The target was a bacterial protein annotated as a sporadic carbohydrate cluster protein of the LIC12192 family, possibly just one domain of it. The site in question took in a helical stretch toward its C-terminus, the strand preceding that stretch, and a little of an earlier helix.

Target sequence: MQIMARGYIASGEFNGYRAPQHLQNQVVKAYCDSNKLNFVLSRAEYWINGSTQCQLWAALNEGFKHIVFFSLWQLPQDDSERDSVYNHCKSRGIMLHFAVERMSTDSTENSIKDLEVLIKTNLMVLEYKNDNYLESLQKLI

Starting binder, a 69-residue minibinder: SIKFPDPGSPGYGLLLILYSLFSDSGNPELTEIFEKVKEIVESSGKEYTIEEISDLIRDEMLKHALKRQ

Predicted complex (target, then binder):
Amino acid sequence: MQIMARGYIASGEFNGYRAPQHLQNQVVKAYCDSNKLNFVLSRAEYWINGSTQCQLWAALNEGFKHIVFFSLWQLPQDDSERDSVYNHCKSRGIMLHFAVERMSTDSTENSIKDLEVLIKTNLMVLEYKNDNYLESLQKLI
Amino acid sequence: SIKFPDPGSPGYGLLLILYSLFSDSGNPELTEIFEKVKEIVESSGKEYTIEEISDLIRDEMLKHALKRQ
């Protein structure tokens, strides 16, 4: 049985990273091959930061049960937008996959918790690297 | 270069992301923090969850940040 997976990539920058689209597709396809998913040509988002990510939402509404991002950093940066994606996936049985990180989530509460811990830890390290960490801690305390 | 843990172990994805963030930075504080967390995890014999590893990183970063004041 062939299980179809919609690829998702970005032409512009995502969280300070950039990669050519053909390289992103090669990585996504390799992930799909390794996970017995039949890769469907990616939708490409031009902007991640400060956008509605209309190509992501188009992919989420196509009926695929598997969406394969090049990287978890292509998820919405806004917490509430990311929650909207998770809720949409949960209600429709959509699995999210992240090819670079070799991770997936079935959008259950436990798998979302682990993914969110990973995202927030990475952001915490980035803030420390940029010498903003004490300022960020003051806001949390 | 930093040696990654085996794929599929707890924290692999976290360490991969952290490696990509600081491997080219040359930031000795982050390297020291990462190595200390790795030492704690390896010496304990305990299998850590992703959340527990995140807590260790936060605690070490806080210690270093407070020393800079």
């Amino acid at each position: 049985m062939q299980i179809m997976a919609r690829g998702y990539i970005a032409s512009g920058e995502f969280n300070g990273y950039r990669a050519p689209q053909h390289l992103q597709n090669q990585v996504v396809k390799a992930y799909c091959d390794s996970n017995k998913l039949n890769f469907v040509l990616s939708r490409a988002e031009y902007w991640i930061n400060g956008s509605t990510q209309c190509q992501l939402w188009a992919a989420l509404n196509e009926g695929f049960k598997h969406i394969v991002f090049f990287s978890l950093w292509q998820l919405p940066q806004d917490d509430s937008e990311r929650d909207s994606v998770y809720n949409h996936c949960k209600s429709r049985g959509i699995m999210l996959h992240f090819a670079v990180e070799r991770m997936s989530t079935d959008s259950t509460e436990n798998s979302i918790k682990d993914l969110e811990v990973l995202i927030k830890t990475n952001l915490m390290v980035l803030e420390y690297k940029n010498d903003n960490y004490l300022e960020s801690l003051q806001k949390l305390i | 270069s930093i040696k990654f843990p085996d794929p599929g172990s707890p924290g692999y994805g976290l360490l991969l992301i952290l490696y990509s963030l600081f491997s080219d930075s040359g930031n000795p504080e982050l390297t020291e923090i990462f190595e200390k967390v790795k030492e704690i995890v390896e010496s304990s014999g305990k299998e850590y969850t992703i959340e527990e590893i995140s807590d260790l990183i936060r605690d070490e970063m806080l210690k270093h940040a407070l020393k800079r004041q």

Every structure and outcome here was computed, and none was measured. Each variant was built on the best design so far, the incumbent, and compared with it. Changes always refer to binder residues.

The first variant was S20->R, in the binder's first helix. The starting design had no reliable docked position, so the serine had no contacts to speak of. The change was predicted to be harmless, but no more than that, and the start remained the incumbent. The arginine version did not dock convincingly either.

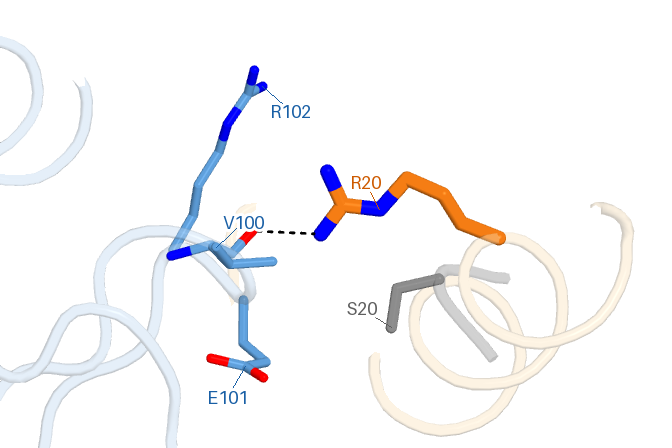
S20->R near target V100, E101 and R102, with the old side chain gray, the new one orange and target residues blue. Throughout, dashed lines are the polar contacts of just the one model drawn; some don't hold up in repeat predictions, and the text doesn't count them.

Next came L14->S + I57->W, in the first and third helices, neither with known partners yet. This variant was inferior by the score and was dropped. Its placement stayed uncertain, so contacts could not show whether losing a leucine or adding a bulky ring was responsible.

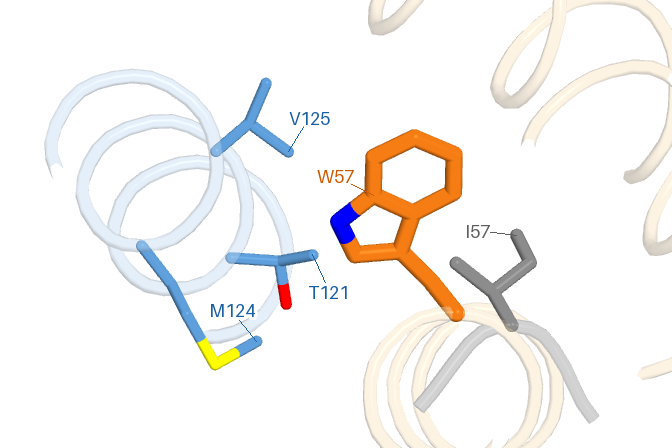
I57->W with target T121, M124 and V125.

L14->V + S20->F put a shorter hydrophobe and an aromatic ring on the first helix, again replacing residues with no assignable contacts. The score hardly moved, and the start stayed in place. With neither version docked reliably, the tie said little about what these positions preferred.

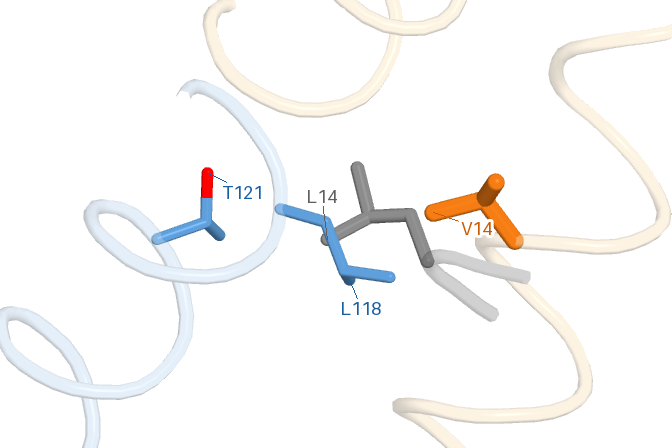
L14->V beside target L118 and T121.

S54->K exchanged a small third-helix serine, its partners unknown, for a long, positively charged side chain. The prediction was that this was harmful, and it was not kept. No dependable complex emerged to explain why.

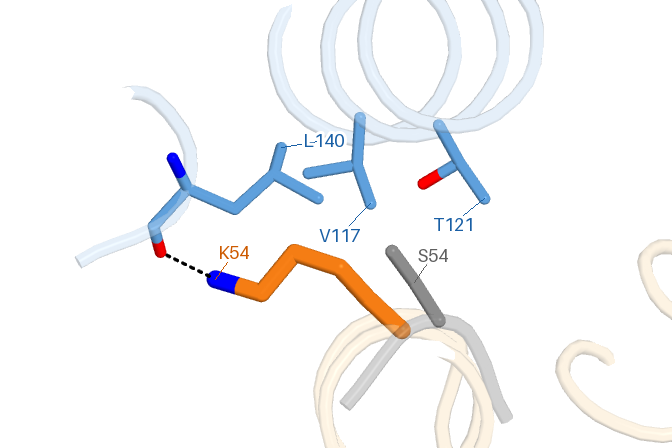
S54->K with target V117, T121 and L140.

N27->G + E29->V + S54->P altered a loop, the second helix and the third helix of the still unplaced binder. By the score, the result was inferior to the start, and it still lacked a credible placement. Proline tends to disrupt helices, which made it a suspect, though the other two changes could have contributed.

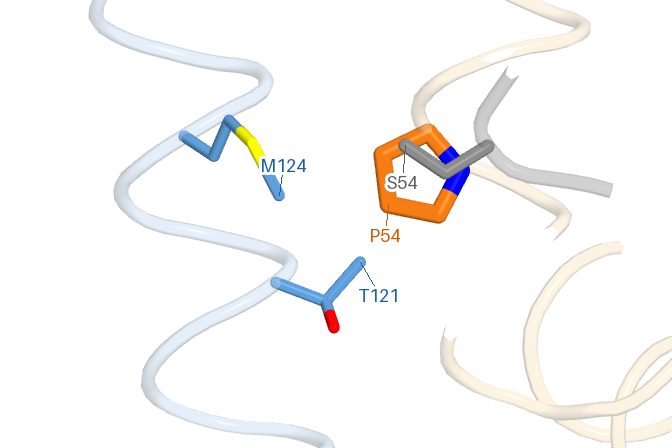
S54->P near target T121 and M124.

N27->D + S54->H revisited two of those positions, where the original residues had no established contacts. The pair was predicted to be helpful and became the incumbent, now with a definite docked position. Binder H54 lay against target V117, K120, T121 and M124 and hydrogen-bonded to T121, while binder D27 only grazed target K129. Histidine offers both a flat packing surface and polar nitrogens, a plausible match for this partly greasy, partly polar patch. That made it the likelier contributor, although neither change was tested alone.

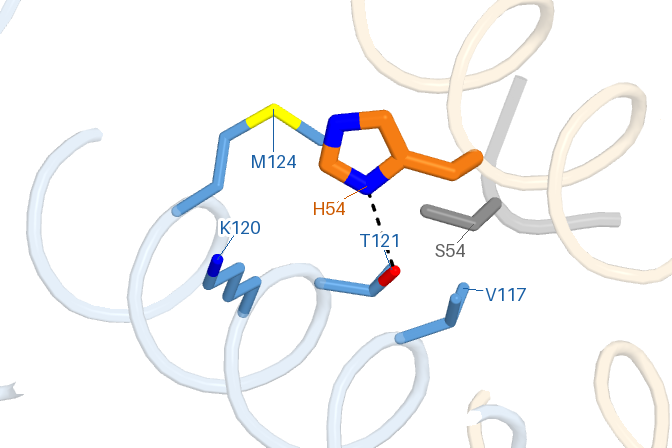
S54->H among target V117, K120, T121 and M124.

L14->R + L18->A + L30->V replaced three leucines. In the first helix, L14 had touched target L118, and L18 had touched target L118, T121 and N122; in the second, L30 had rested on target V125, Y128 and K129. The variant was inferior by the score and was discarded, having lost its reliable placement. Shrinking two hydrophobes and putting a charge on the third probably removed too much of the nonpolar surface facing the target helix.

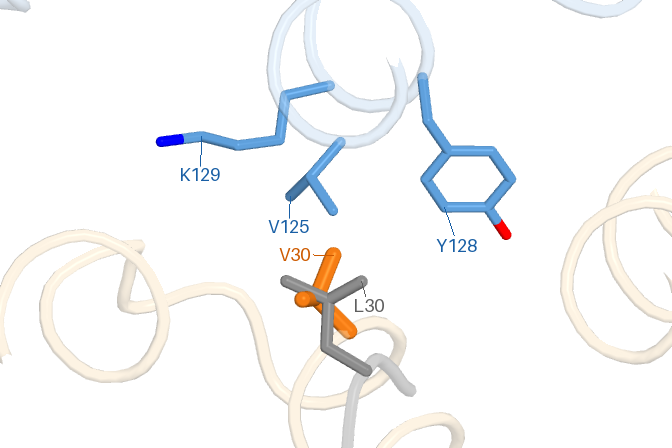
L30->V with target V125, Y128 and K129.

In F22->M + I57->V + L62->I, all three positions stayed hydrophobic. Binder F22, in the first helix, had covered target N122, V125 and L126. In the third helix, I57 had met target M124, and L62 had just brushed target L137. The combination was predicted to be harmful and was set aside. The docking became uncertain, which suggested that shape mattered as well as greasiness, without identifying the culprit.

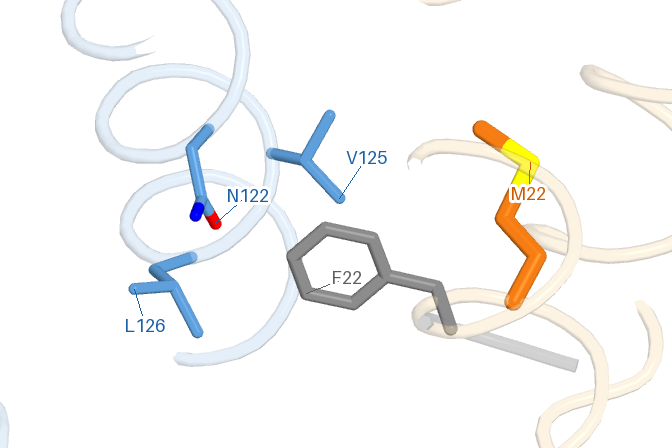
F22->M with target N122, V125 and L126.

M61->V changed one third-helix residue, a methionine that had spanned target M124, V125 and Y128. It proved inferior by the score, so methionine stayed. The complex was no longer well defined. Valine is short, branched close to the backbone and less comfortable in a helix, and it probably could not cover what the long, flexible methionine had.

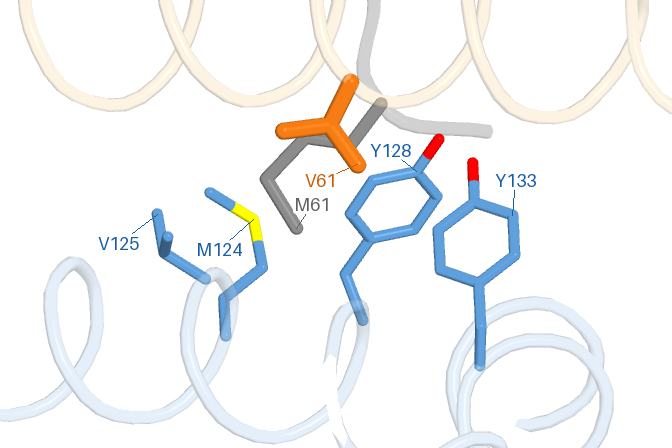
M61->V near target M124, V125, Y128 and Y133.

L14->V + I57->K replaced the binder residues resting on target L118 and M124, respectively. This variant was far inferior by the score and was rejected, with no trustworthy docking left. A lysine charge against methionine could have been costly, and valine may have fallen short of the target leucine, but the two effects could not be separated.

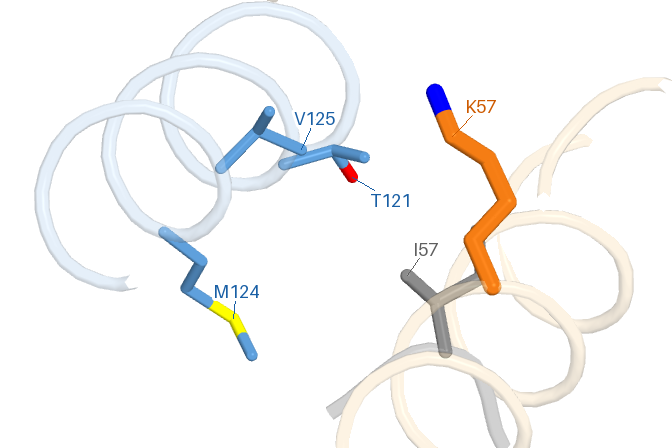
I57->K with target T121, M124 and V125.

L66->D put an acid near the end of the third helix, where the leucine had made no consistent contact with the target. It was predicted to be harmless, and the incumbent was retained. The aspartate found no steady partner either, though binder L18 lost its contact with target L118. Position 66 apparently lay outside the working interface.

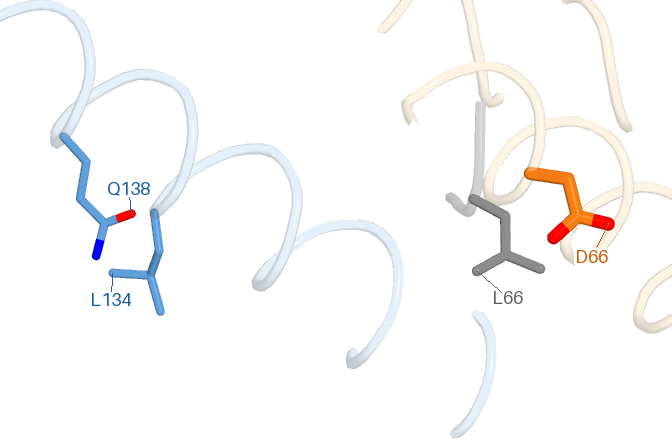
L66->D with target L134 and Q138.

I17->L swapped one isomer for another in the first helix, at a position with no lasting target contact. The variant was superior by the score and took over as incumbent. Binder L17 now reached target E101 and L118. Nearby, binder L14 gained target T121, while binder L18 lost both L118 and T121. Leucine branches farther from the backbone than isoleucine, which probably let it deliver its bulk to the target surface.

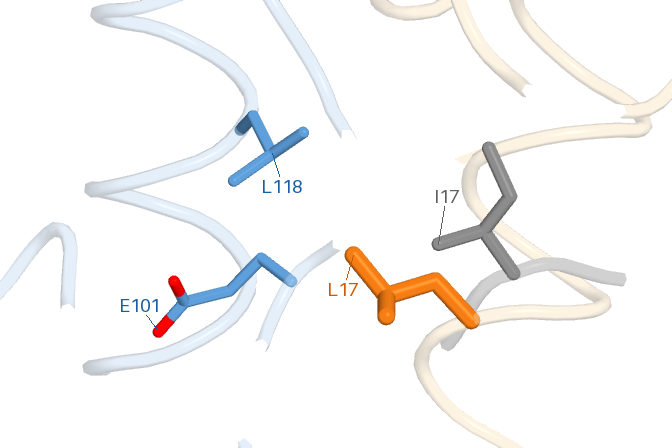
I17->L beside target E101 and L118.

Then came L14->T + E51->R + R68->K. Binder L14 had been lying on target L118 and T121; in the third helix, E51 had touched target V117 and R68 had skimmed target Y128. The set was predicted to be harmful and was not carried forward. R51 and K68 kept their predecessors' contacts, but T14 held none, and the binder shifted. Its I2 came away from target D114 and L115, and its K3 lost a backbone hydrogen bond to target S104. The smaller, more polar threonine was a reasonable suspect, though not an isolated one.

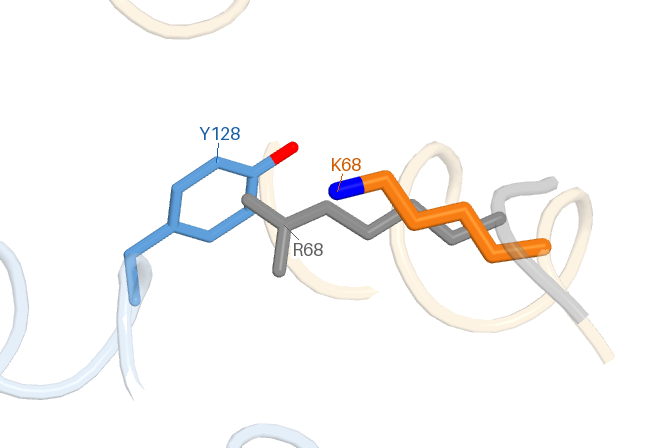
R68->K next to target Y128.

L17->E replaced the leucine that sat against target E101 and L118. The score marked this variant as inferior, and leucine was kept. The binder no longer docked reliably. A carboxylate there would have faced another acid and a hydrophobic side chain, so repulsion and lost packing were both likely causes.

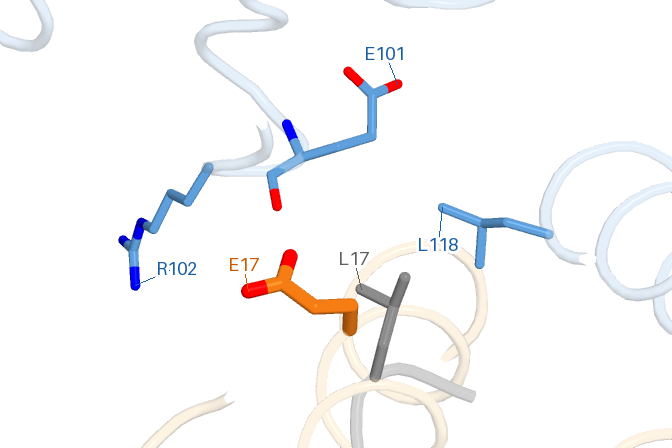
L17->E with target E101, R102 and L118.

S20->R was tried again, now on the incumbent carrying L17, D27 and H54, where the serine had no steady partner. This time it was far superior by the score and was adopted. Binder R20 hydrogen-bonded to the backbone of target V100 and E101 and lay along E101 and R102, while binder L18 let go of target N122. Arginine's reach and its hydrogen-bond donors suit exposed backbone carbonyls, and this evidently outweighed the nearby positive charge of target R102. The same change had done nothing for the starting design, presumably because it needed the rest of the binder to hold it in position.

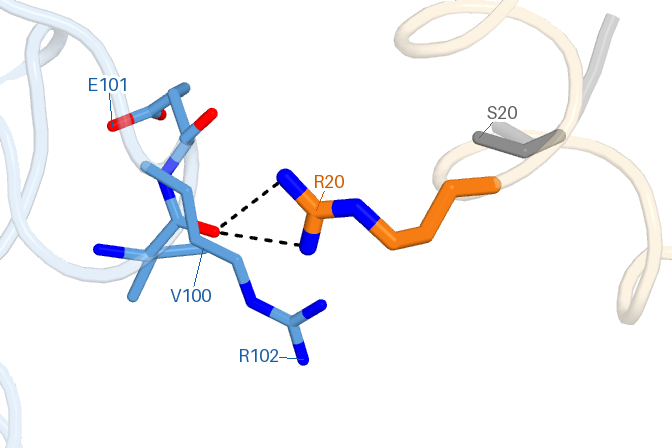
S20->R with target V100, E101 and R102.

R20->A cut that side chain, which had bonded to the target's V100 and E101 backbone, down to a methyl group. The change was predicted to be severely harmful, so arginine remained. Alanine made no steady contact, and the return of binder L18 to target N122 did not compensate. Since alanine is good at forming helices, the loss pointed to the arginine's own interactions.

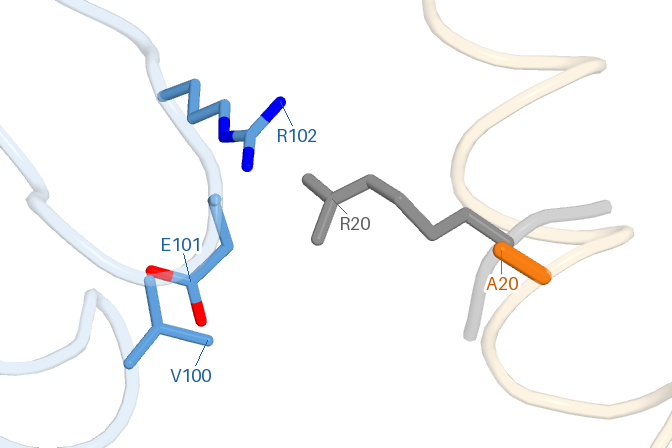
R20->A near target V100, E101 and R102.

I2->L concerned the binder's N-terminal loop, where the isoleucine had nestled against target M103, D114 and L115. The two versions were about level by the score, and the incumbent kept its isoleucine. Leucine preserved those contacts and added target T105 and L118, while binder R20 stopped packing against target E101. This spot seemed to accept either hydrophobe, and touching more residues brought no predicted benefit.

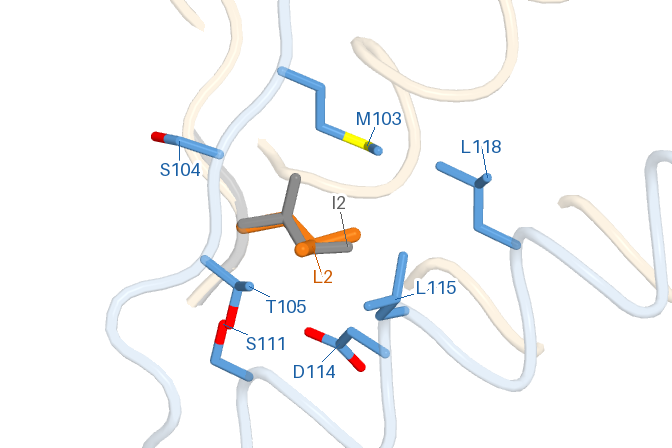
I2->L among target M103, S104, T105, S111, D114, L115 and L118.

K3->R + P5->E + E35->D made two changes in that loop and one in the second helix. Binder K3 had shared a backbone hydrogen bond with target S104, P5 had leaned on target R102, and E35 had no regular partner. Together they were predicted to be helpful, and all three entered the incumbent. R3 kept the S104 bond and D35 stayed free. E5 still packed against target R102, but also formed a backbone hydrogen bond with it and another hydrogen bond with target N35. Binder L18 regained target T121. Proline lacks a backbone NH, so replacing it plausibly extended the pairing along the target strand, though that change was not tested separately.

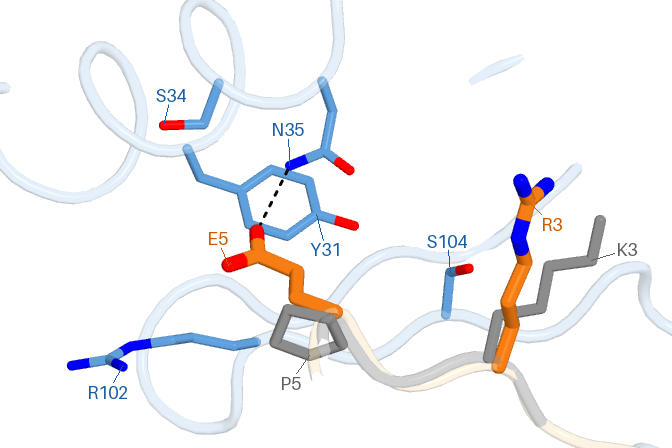
P5->E and K3->R with target Y31, S34, N35, R102 and S104.

R20->E reversed the charge of the binder residue that bonded to the backbone of target V100 and E101 and sat close to target R102. The variant was inferior by the score, and arginine was retained. Glutamate only glanced off R102 and made neither backbone bond. Binder I2 also lost target L118, and binder L18 traded target T121 for N122. An opposite charge near R102 might have looked attractive, but a carboxylate cannot donate hydrogen bonds to carbonyls, which probably mattered more.

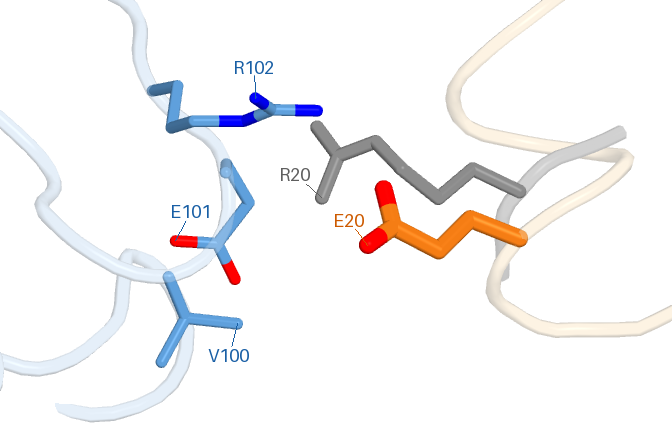
R20->E with target V100, E101 and R102.

The best design overall therefore carried K3->R + P5->E + I17->L + S20->R + N27->D + E35->D + S54->H. It was far superior to the start by the score, with a confidently predicted interface.

Final binder: SIRFEDPGSPGYGLLLLLYRLFSDSGDPELTEIFDKVKEIVESSGKEYTIEEIHDLIRDEMLKHALKRQ

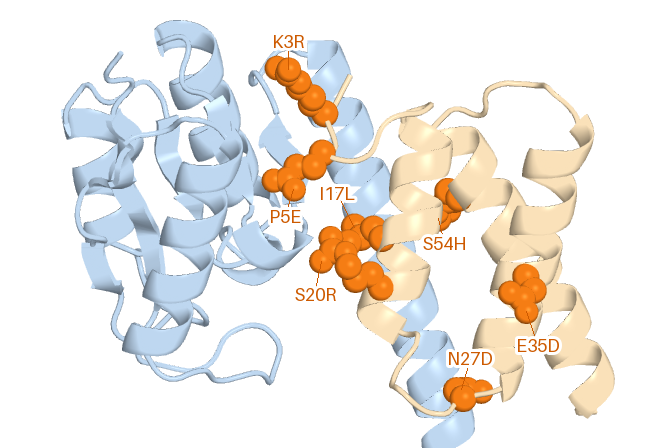
The whole final complex, with the target pale blue, the binder pale orange and side chains that differ from the start as orange spheres.

For this target, the predictions favored broad hydrophobic cover of the helix running from V117 to Y128. Binder L14 and L17 met target L118, binder F22 and L30 met V125, and binder I57 and M61 met M124, with M61 also reaching Y128. Single changes supported leucine at binder position 17 and methionine at 61, while the evidence for the others came from combinations. Histidine at binder position 54 added packing and a hydrogen bond to target T121. Binder F4, I33, F34 and I50 filled out the modelled interface but were never varied.

Beside that helix, the predictions favored hydrogen bonds to the target's backbone: arginine at binder position 20 for V100 and E101, and an N-terminal segment paired with R102 and S104, with glutamate rather than proline at position 5 in the best design. Binder position 2 took isoleucine or leucine, and position 66 tolerated an acid. The things to avoid, by these predictions, were shortening or charging the hydrophobic contact residues, putting an acid at binder position 17 or 20, and giving up the reach and hydrogen-bond donors of R20.